# Tuning a minibinder against a HicB family antitoxin

The target is a HicB family antitoxin, or possibly one domain of it, from a type II toxin-antitoxin system of a Saprospiraceae bacterium.

Target sequence: MVSQSDEILFTAHIKFDKASEMYYGYLPNLPAAQTFALNLDELYKNLNEVLNLCLEELSAEEISNAQSHFIGTALLRVKK

The starting binder, a helical minibinder of 82 residues: SAMREYLEELVRELREQAEAKIDAGEEPSRLLAPRYANAASALAALDEDKRPLADRIREIREDKNLTPKEKVEEAEEAIAEN

A model of the two together, with the target as the first chain:
């Protein structure tokens, strides 16, 4: 990853739904930026498009709040 | 399926929001229109014989010459034709 002072970063969560065979993705800090696709290349393209539209509507403070503070992910198991 | 039911409800909700704006004489937001098109295209893509419809809706979403209102209306028209 190349770090530049004018880049802003967003975390995307990407999932594959086996039953529908559909990929779905969203930004946890900006859930309205959600999209779907049959393959990952299209999903990334769709996410980029929706994110850019969100950025056109957001204030600087909202953008700052939606940026990634990501430090990792984990799966938690809960037995019923 | 759970994904189909989710997408059906999402499409309905987004269509209602967009139509409410149009009926009030307002432009749907630049975010609302592509969210509707994304959901509608995904719903169509769940059926293989509706793949051309899904592709058409995606083209409408990506068309930079269309206003948000036009994107909603053209997507609705494409859906009605299939």
């Amino acid at each position: 990853m190349v770090s530049q002072s004018d880049e802003i970063l967003f975390t995307a969560h990407i999932k594959f739904d086996k039953a529908s065979e559909m990929y779905y993705g969203y930004l946890p800090n900006l859930p309205a930026a959600q999209t779907f696709a049959l393959n990952l290349d299209e999903l990334y393209k769709n996410l980029n498009e929706v994110l850019n539209l969100c950025l056109e509507e957001l204030s600087a403070e909202e953008i700052s709040n939606a940026q990634s503070h990501f430090i990792g992910t984990a799966l938690l198991r809960v037995k019923k | 399926s759970a994904m189909r039911e989710y997408l059906e409800e999402l499409v309905r909700e987004l269509r209602e929001q967009a139509e409410a704006k149009i009926d009030a004489g307002e432009e749907p937001s630049r975010l609302l229109a592509p969210r509707y098109a994304n959901a509608a295209s995904a719903l169509a893509a769940l059926d293989e014989d509706k793949r051309p419809l899904a592709d058409r809706i995606r083209e409408i979403r990506e068309d930079k010459n269309l206003t948000p209102k036009e994107k909603v209306e053209e997507a609705e028209e494409a859906i009605a034709e299939n």

The target's site combines strands bearing M22, Q34, T35 and F36, loop residues such as A32 and L38, and a helical face from E42 to E57 that mixes charged and nonpolar side chains. Below, target residues are marked as such, and all others belong to the binder.

All structures and changes in binding here come from computation, not measurement. Each step makes one or more substitutions in the baseline, the best design so far.

## Step 1

Problem: L7 rests against target F36, while R30 touches target L53 and forms a salt bridge with target E56. Determine whether L7W+R30K retains, exceeds, or falls short of the baseline's predicted binding.

Solution: It falls far short, and no reliable bound arrangement emerges. The bulky tryptophan may crowd target F36, but neither substitution is tested alone.

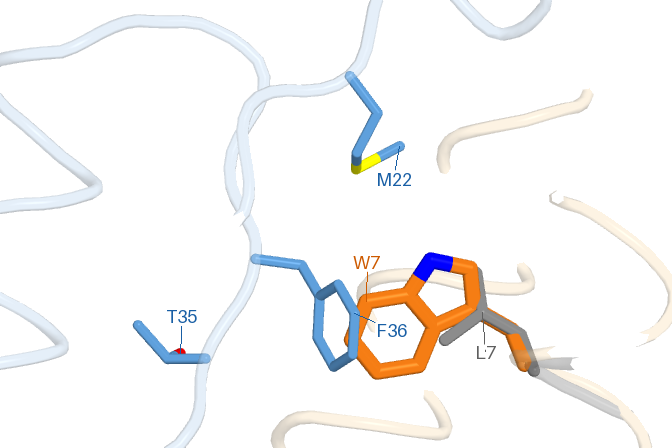
L7W is overlaid on the earlier design's pose near target M22, T35 and F36, with the old side chain gray, the new one orange and target residues blue. Each close-up shows one of several predicted models, with close polar atoms joined by dashes; only those that persist from model to model count as bonds in the text.

## Step 2

Problem: L31, in helix 2, lies against target C54. Is the L31K variant predicted to hold onto the target as well as before?

Solution: Yes, and even better, so L31K enters the baseline. Lysine keeps that contact and adds a salt bridge to target E57, the likely benefit on this acidic stretch. Elsewhere, M3 gains target M22 and Y24, while R35 eases off target A32.

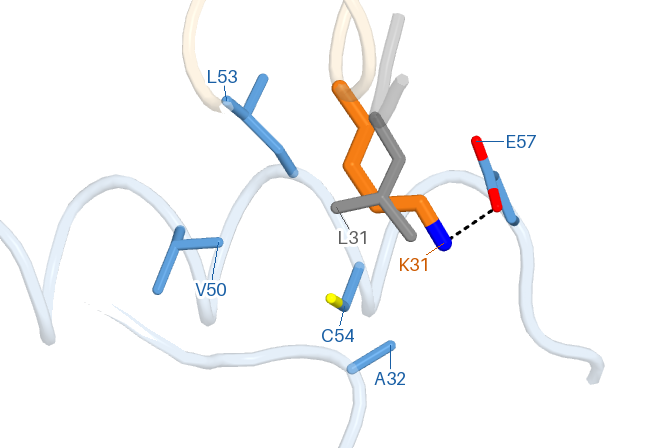
L31K is shown with target L53, C54 and E57.

## Step 3

Problem: E62, in helix 3, forms a salt bridge with target K45 near the like-charged target E42. Does E62D do anything to predicted binding?

Solution: Yes, it weakens it greatly, leaving the binder's placement uncertain. Aspartate keeps the charge but is one carbon shorter, so it may struggle to reach target K45.

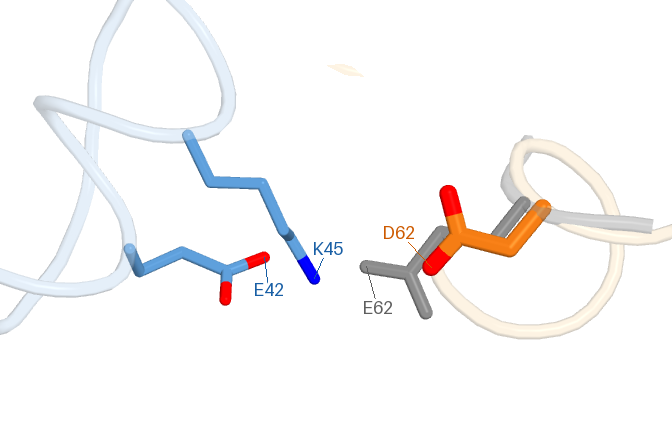
E62D is overlaid on the earlier pose beside target E42 and K45.

## Step 4

Problem: R35, in helix 2, grazes target A32, and E62 pairs with target K45. Does R35K+E62D make this a better binder in the model?

Solution: No, a far worse one, with no dependable complex to inspect. E62D alone already causes a large loss, so the effect of R35K cannot be read.

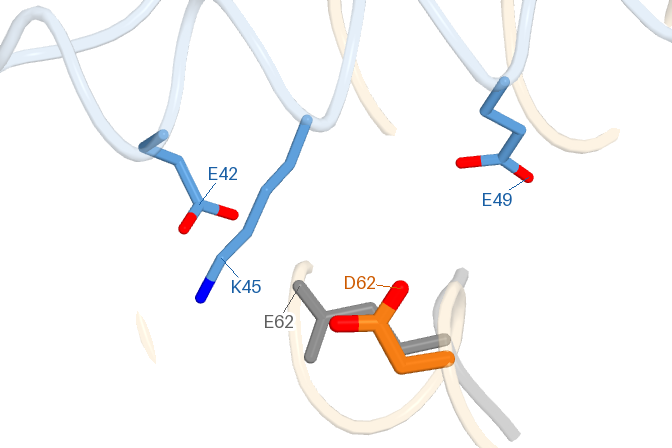
E62D is shown with target E42, K45 and E49.

## Step 5

Problem: A80, in helix 4, makes no consistent contact with the target. Would A80E hurt how this binder sticks?

Solution: No, no real effect is predicted. Glutamate also stays clear of the target, which probably explains the tie. The baseline keeps alanine.

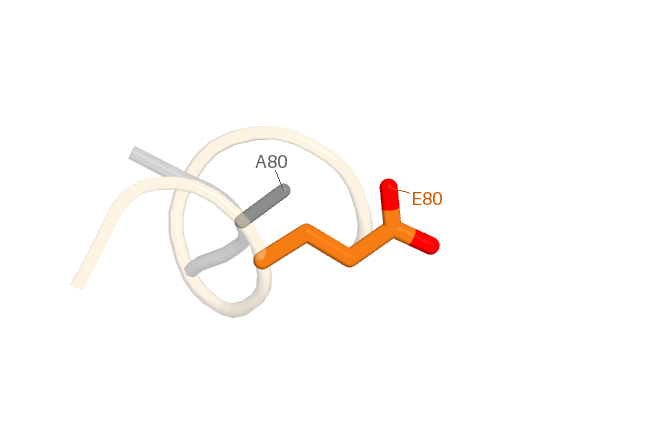
A80E is shown with no target residue close enough to draw.

## Step 6

Problem: L10, in helix 1, leans on target F36. Is the L10M variant expected to bind less well than the baseline?

Solution: No, about as well. Methionine meets the same ring, suggesting that either nonpolar side chain serves. Leucine stays.

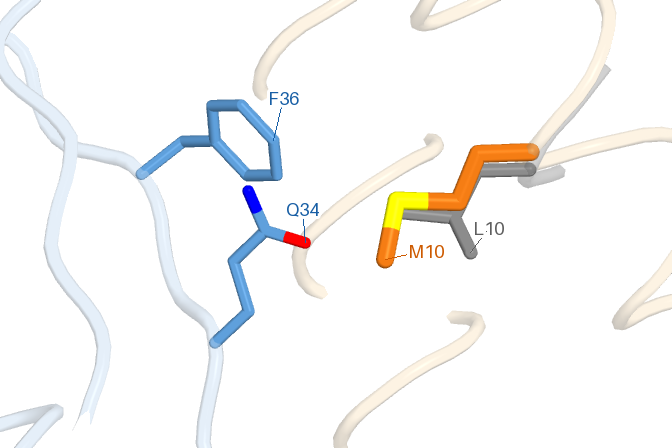
L10M is shown with target Q34 and F36.

## Step 7

Problem: R51, in helix 3, touches target L38, while A75, in helix 4, has no lasting target contact. Determine whether R51M+A75V retains, exceeds, or falls short of the baseline's computed binding.

Solution: It exceeds it, and both substitutions carry forward. M51 still touches target L38 and V75 stays off the interface, so the contacts do not explain the gain. Neither substitution can be credited alone.

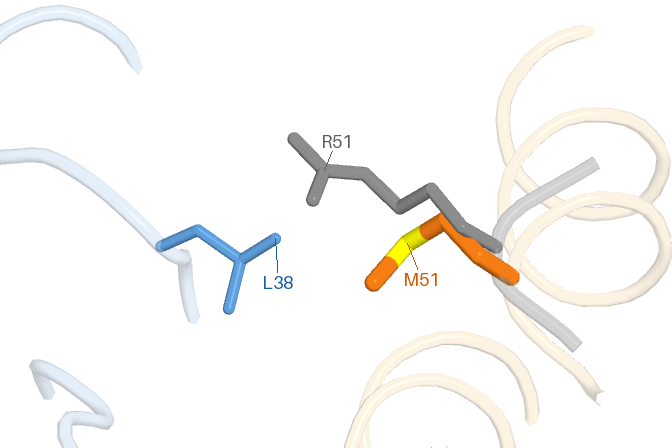
R51M is shown with target L38.

## Step 8

Problem: M3, in helix 1, nestles among target D17, S20, M22, Y24 and F36. R35 now touches target A32 and hydrogen-bonds to its backbone. Does the modelled M3R+R35M variant still hold on as well as before?

Solution: No, it is predicted to hold on far less well, and finds no convincing position. Burying a charge at position 3 could be costly, as could losing the hydrogen bond at 35.

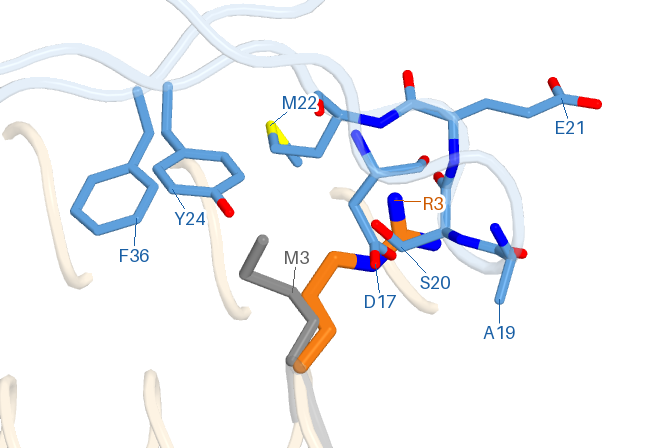
M3R is overlaid on the earlier pose among target D17, S20, M22, Y24 and F36.

## Step 9

Problem: E62 still pairs with target K45 near target E42. With M51 and V75 present, does E62D change predicted binding at all?

Solution: Yes, it again weakens it sharply, and the complex cannot be modelled with confidence. The repeat supports the inference that side-chain length matters here.

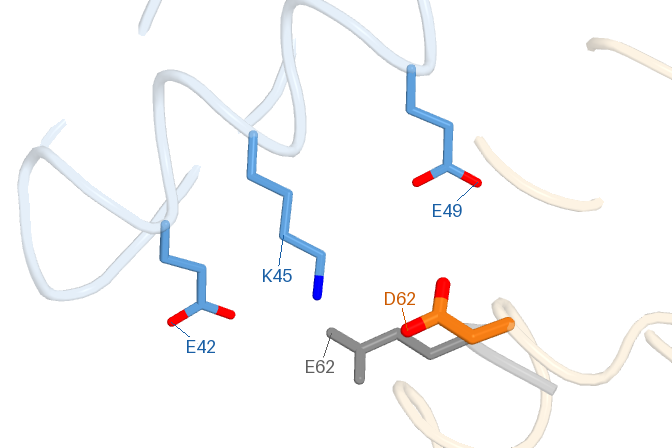
E62D appears beside target E42, K45 and E49.

## Step 10

Problem: R61, in helix 3, hydrogen-bonds to target N46 and forms a salt bridge with target E49. Does R61I make a better predicted binder?

Solution: No, a much worse one, without a trustworthy bound structure. Short, branched and nonpolar, isoleucine can make neither interaction and probably suits this polar patch poorly.

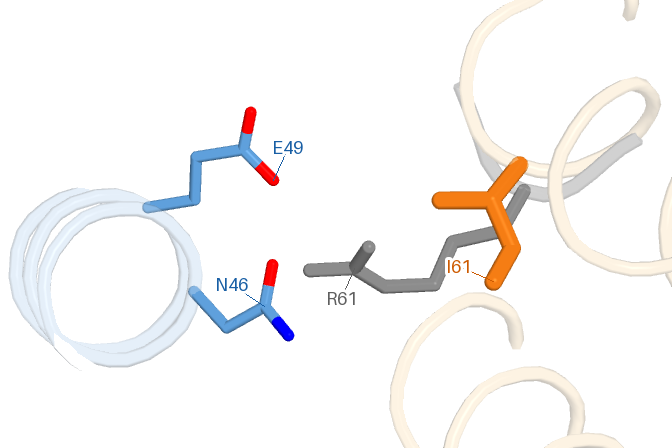
R61I is overlaid on the earlier pose beside target N46 and E49.

## Step 11

Problem: A80 remains off the interface, now with V75 in the same helix. Would A80E hurt binding in this setting?

Solution: No, it is again expected to make little difference, presumably because glutamate finds no stable partner on the target. It is not kept.

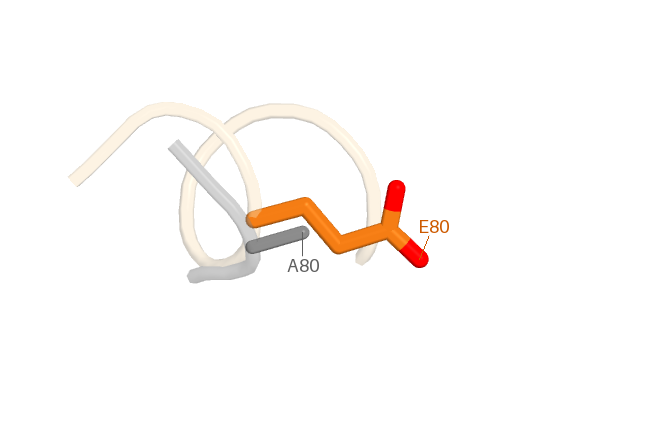
A80E appears with no target residue in drawing range.

## Step 12

Problem: P34, in helix 2, touches target L53. Is the P34W variant predicted to bind less well than the baseline?

Solution: No, far better, and P34W joins the baseline. Tryptophan spreads across target T35, N46, E49, V50 and L53 and hydrogen-bonds to target E49. Its large ring probably fills space between the target's strand and helix that proline leaves empty. R35 gains a hydrogen bond to target Q34, and L46 meets target M22. R61 loses its salt bridge to target E49, so that pairing appears dispensable here.

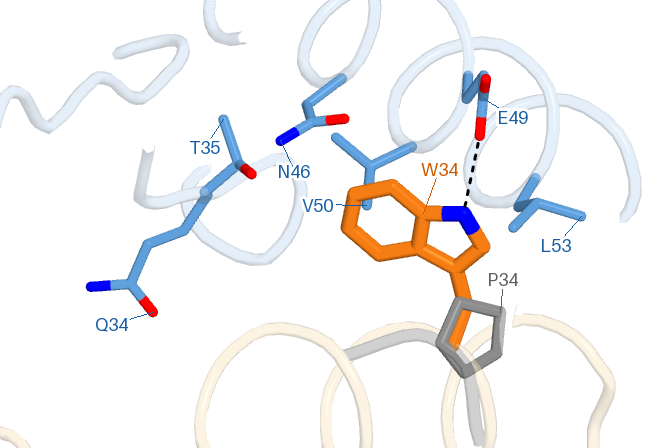
P34W is shown with target T35, N46, E49, V50 and L53.

## Step 13

Problem: R35 lies against target A32, hydrogen-bonding to its backbone and to target Q34. R58, in helix 3, only brushes target E42. Determine whether R35E+R58H retains, exceeds, or falls short of the baseline's predicted binding.

Solution: It falls short. E35 merely skims target A32 and V50, H58 still brushes target E42, and K31 loses its salt bridge to target E57. Glutamate cannot donate arginine's hydrogen bonds, a plausible cause, though R58H may contribute.

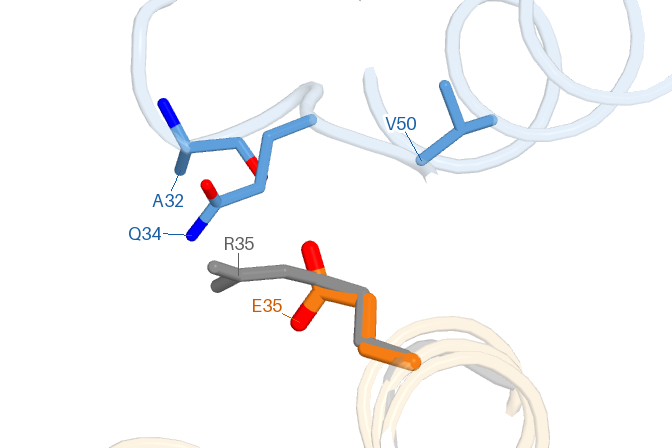
R35E is shown with target A32, Q34 and V50.

## Step 14

Problem: K31 touches target C54 and pairs with target E57. N38, in helix 2, sits against target T35, hydrogen-bonding to it and to the backbone of target F36. Is K31L+N38D predicted to hold on as well as before?

Solution: Yes, about as well, and the baseline stays. L31 lies against target L53, C54 and E57, while D38 keeps only the target T35 interactions. R35 adds contact with target Q34, R61 nears the like-charged target K45, and M3 and A45 lose target M22 and L38, respectively. New packing may offset the losses, but the separate effects are unknown.

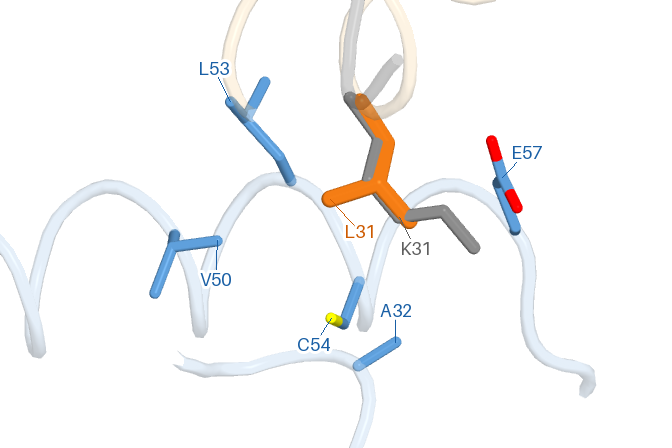
K31L is shown with target L53, C54 and E57.

## Step 15

Problem: L10 rests on target F36. Does L10E do anything to computed binding?

Solution: Yes, it weakens it. Glutamate leaves the ring and hydrogen-bonds to target Q34, while R35 loses its own bond to that residue. Since methionine is tolerated, position 10 seems to need nonpolar contact.

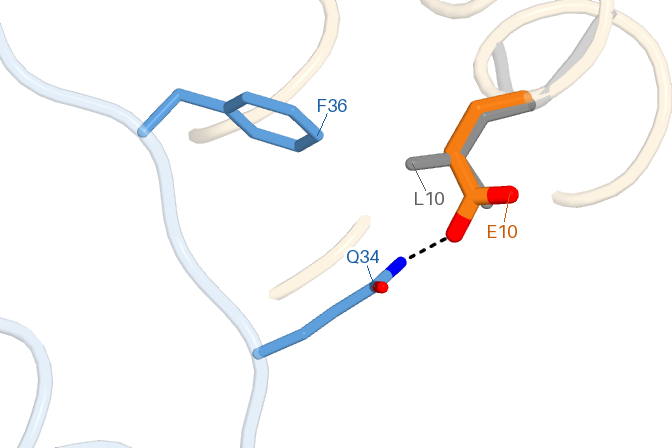
L10E is shown with target Q34 and F36.

## Step 16

Problem: N38 hydrogen-bonds to target T35 and the backbone of target F36. Does N38H make this a better binder in the model?

Solution: No, a worse one. Histidine touches target T35, F36 and N46 and keeps the backbone bond, but loses the bond to target T35. M3 and A45 lose the same contacts as in step 14. Aspartate keeps the target T35 bond in that tie, so this bond, or a compact side chain, may be what matters.

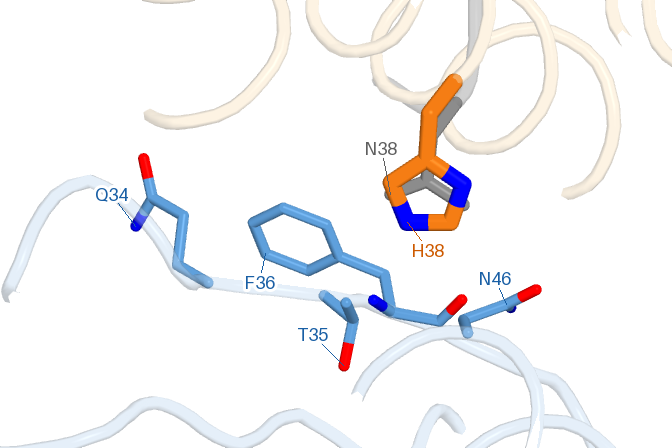
N38H is shown with target Q34, T35, F36 and N46.

## Step 17

Problem: M51 touches target L38. Would M51V hurt how this binder sticks?

Solution: No, the prediction shows no real effect. The shorter valine makes no consistent target contact, suggesting that reaching target L38 from here adds little. Methionine stays in the baseline.

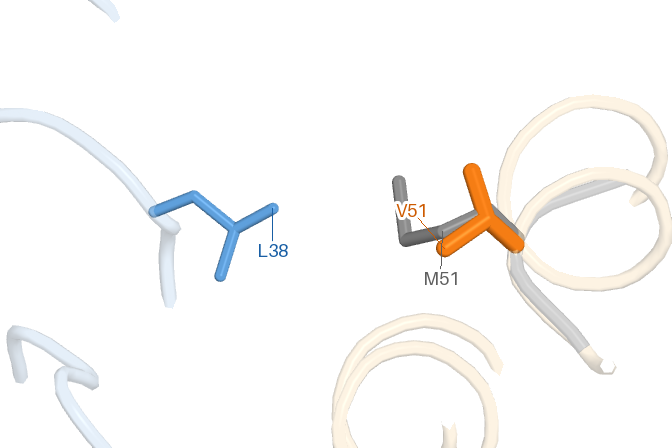
M51V is shown with target L38.

## Step 18

Problem: M3 contacts target D17, S20, M22 and F36, and L7 also meets target F36. Is the M3Y+L7E variant expected to bind less well than the baseline?

Solution: Yes, far less well. Y3 keeps those contacts except target S20, and E7 still lies against target F36. A42 and L46 lose target M22, and A45 loses target L38. Tyrosine's bulk, glutamate's charge beside a nonpolar ring, or both may unsettle this patch.

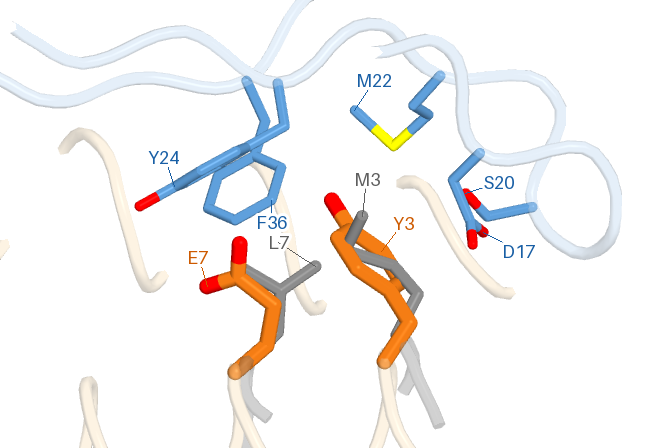
M3Y+L7E is shown with target D17, S20, M22, Y24 and F36.

## What this target wants from a binder

The best design comes from step 12 and carries L31K+P34W+R51M+A75V. It is predicted to bind far better than the starting design, with a confidently modelled interface.

Final sequence: SAMREYLEELVRELREQAEAKIDAGEEPSRKLAWRYANAASALAALDEDKMPLADRIREIREDKNLTPKEKVEEVEEAIAEN

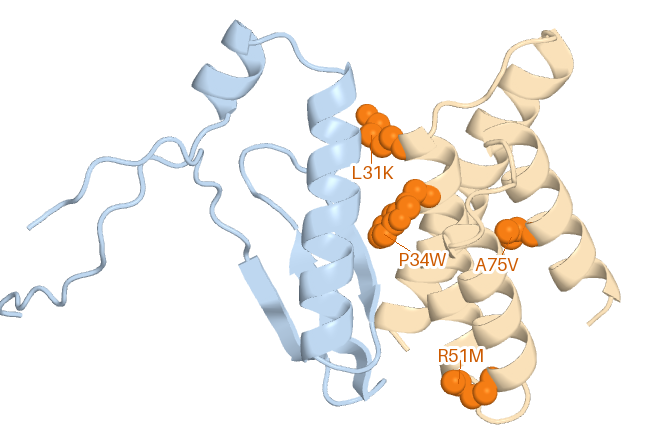
The whole final complex shows the target in pale blue and the binder in pale orange, with side chains that differ from the start as orange spheres.

Along the target's helical face, the predictions favor a large aromatic side chain at position 34, where tryptophan gives the largest gain. Around it, long polar side chains find partners: R30 with target E56, R61 with target N46 and E62 with target K45. Lysine at 31 helps beside target E57, although leucine ties with it when W34 and D38 are present.

Over the strands, the predictions favor nonpolar side chains of moderate size at positions 3, 7 and 10, which join Y6 and A42 around target F36. They also appear to favor a hydrogen-bond donor at 35 and a compact polar residue at 38 that bonds to target T35.

They argue against shortening E62, making position 61 isoleucine, or placing glutamate at 10 or histidine at 38. Extra bulk or charge at 3 and 7 and replacement of R35 also look risky, though that evidence comes only from paired substitutions.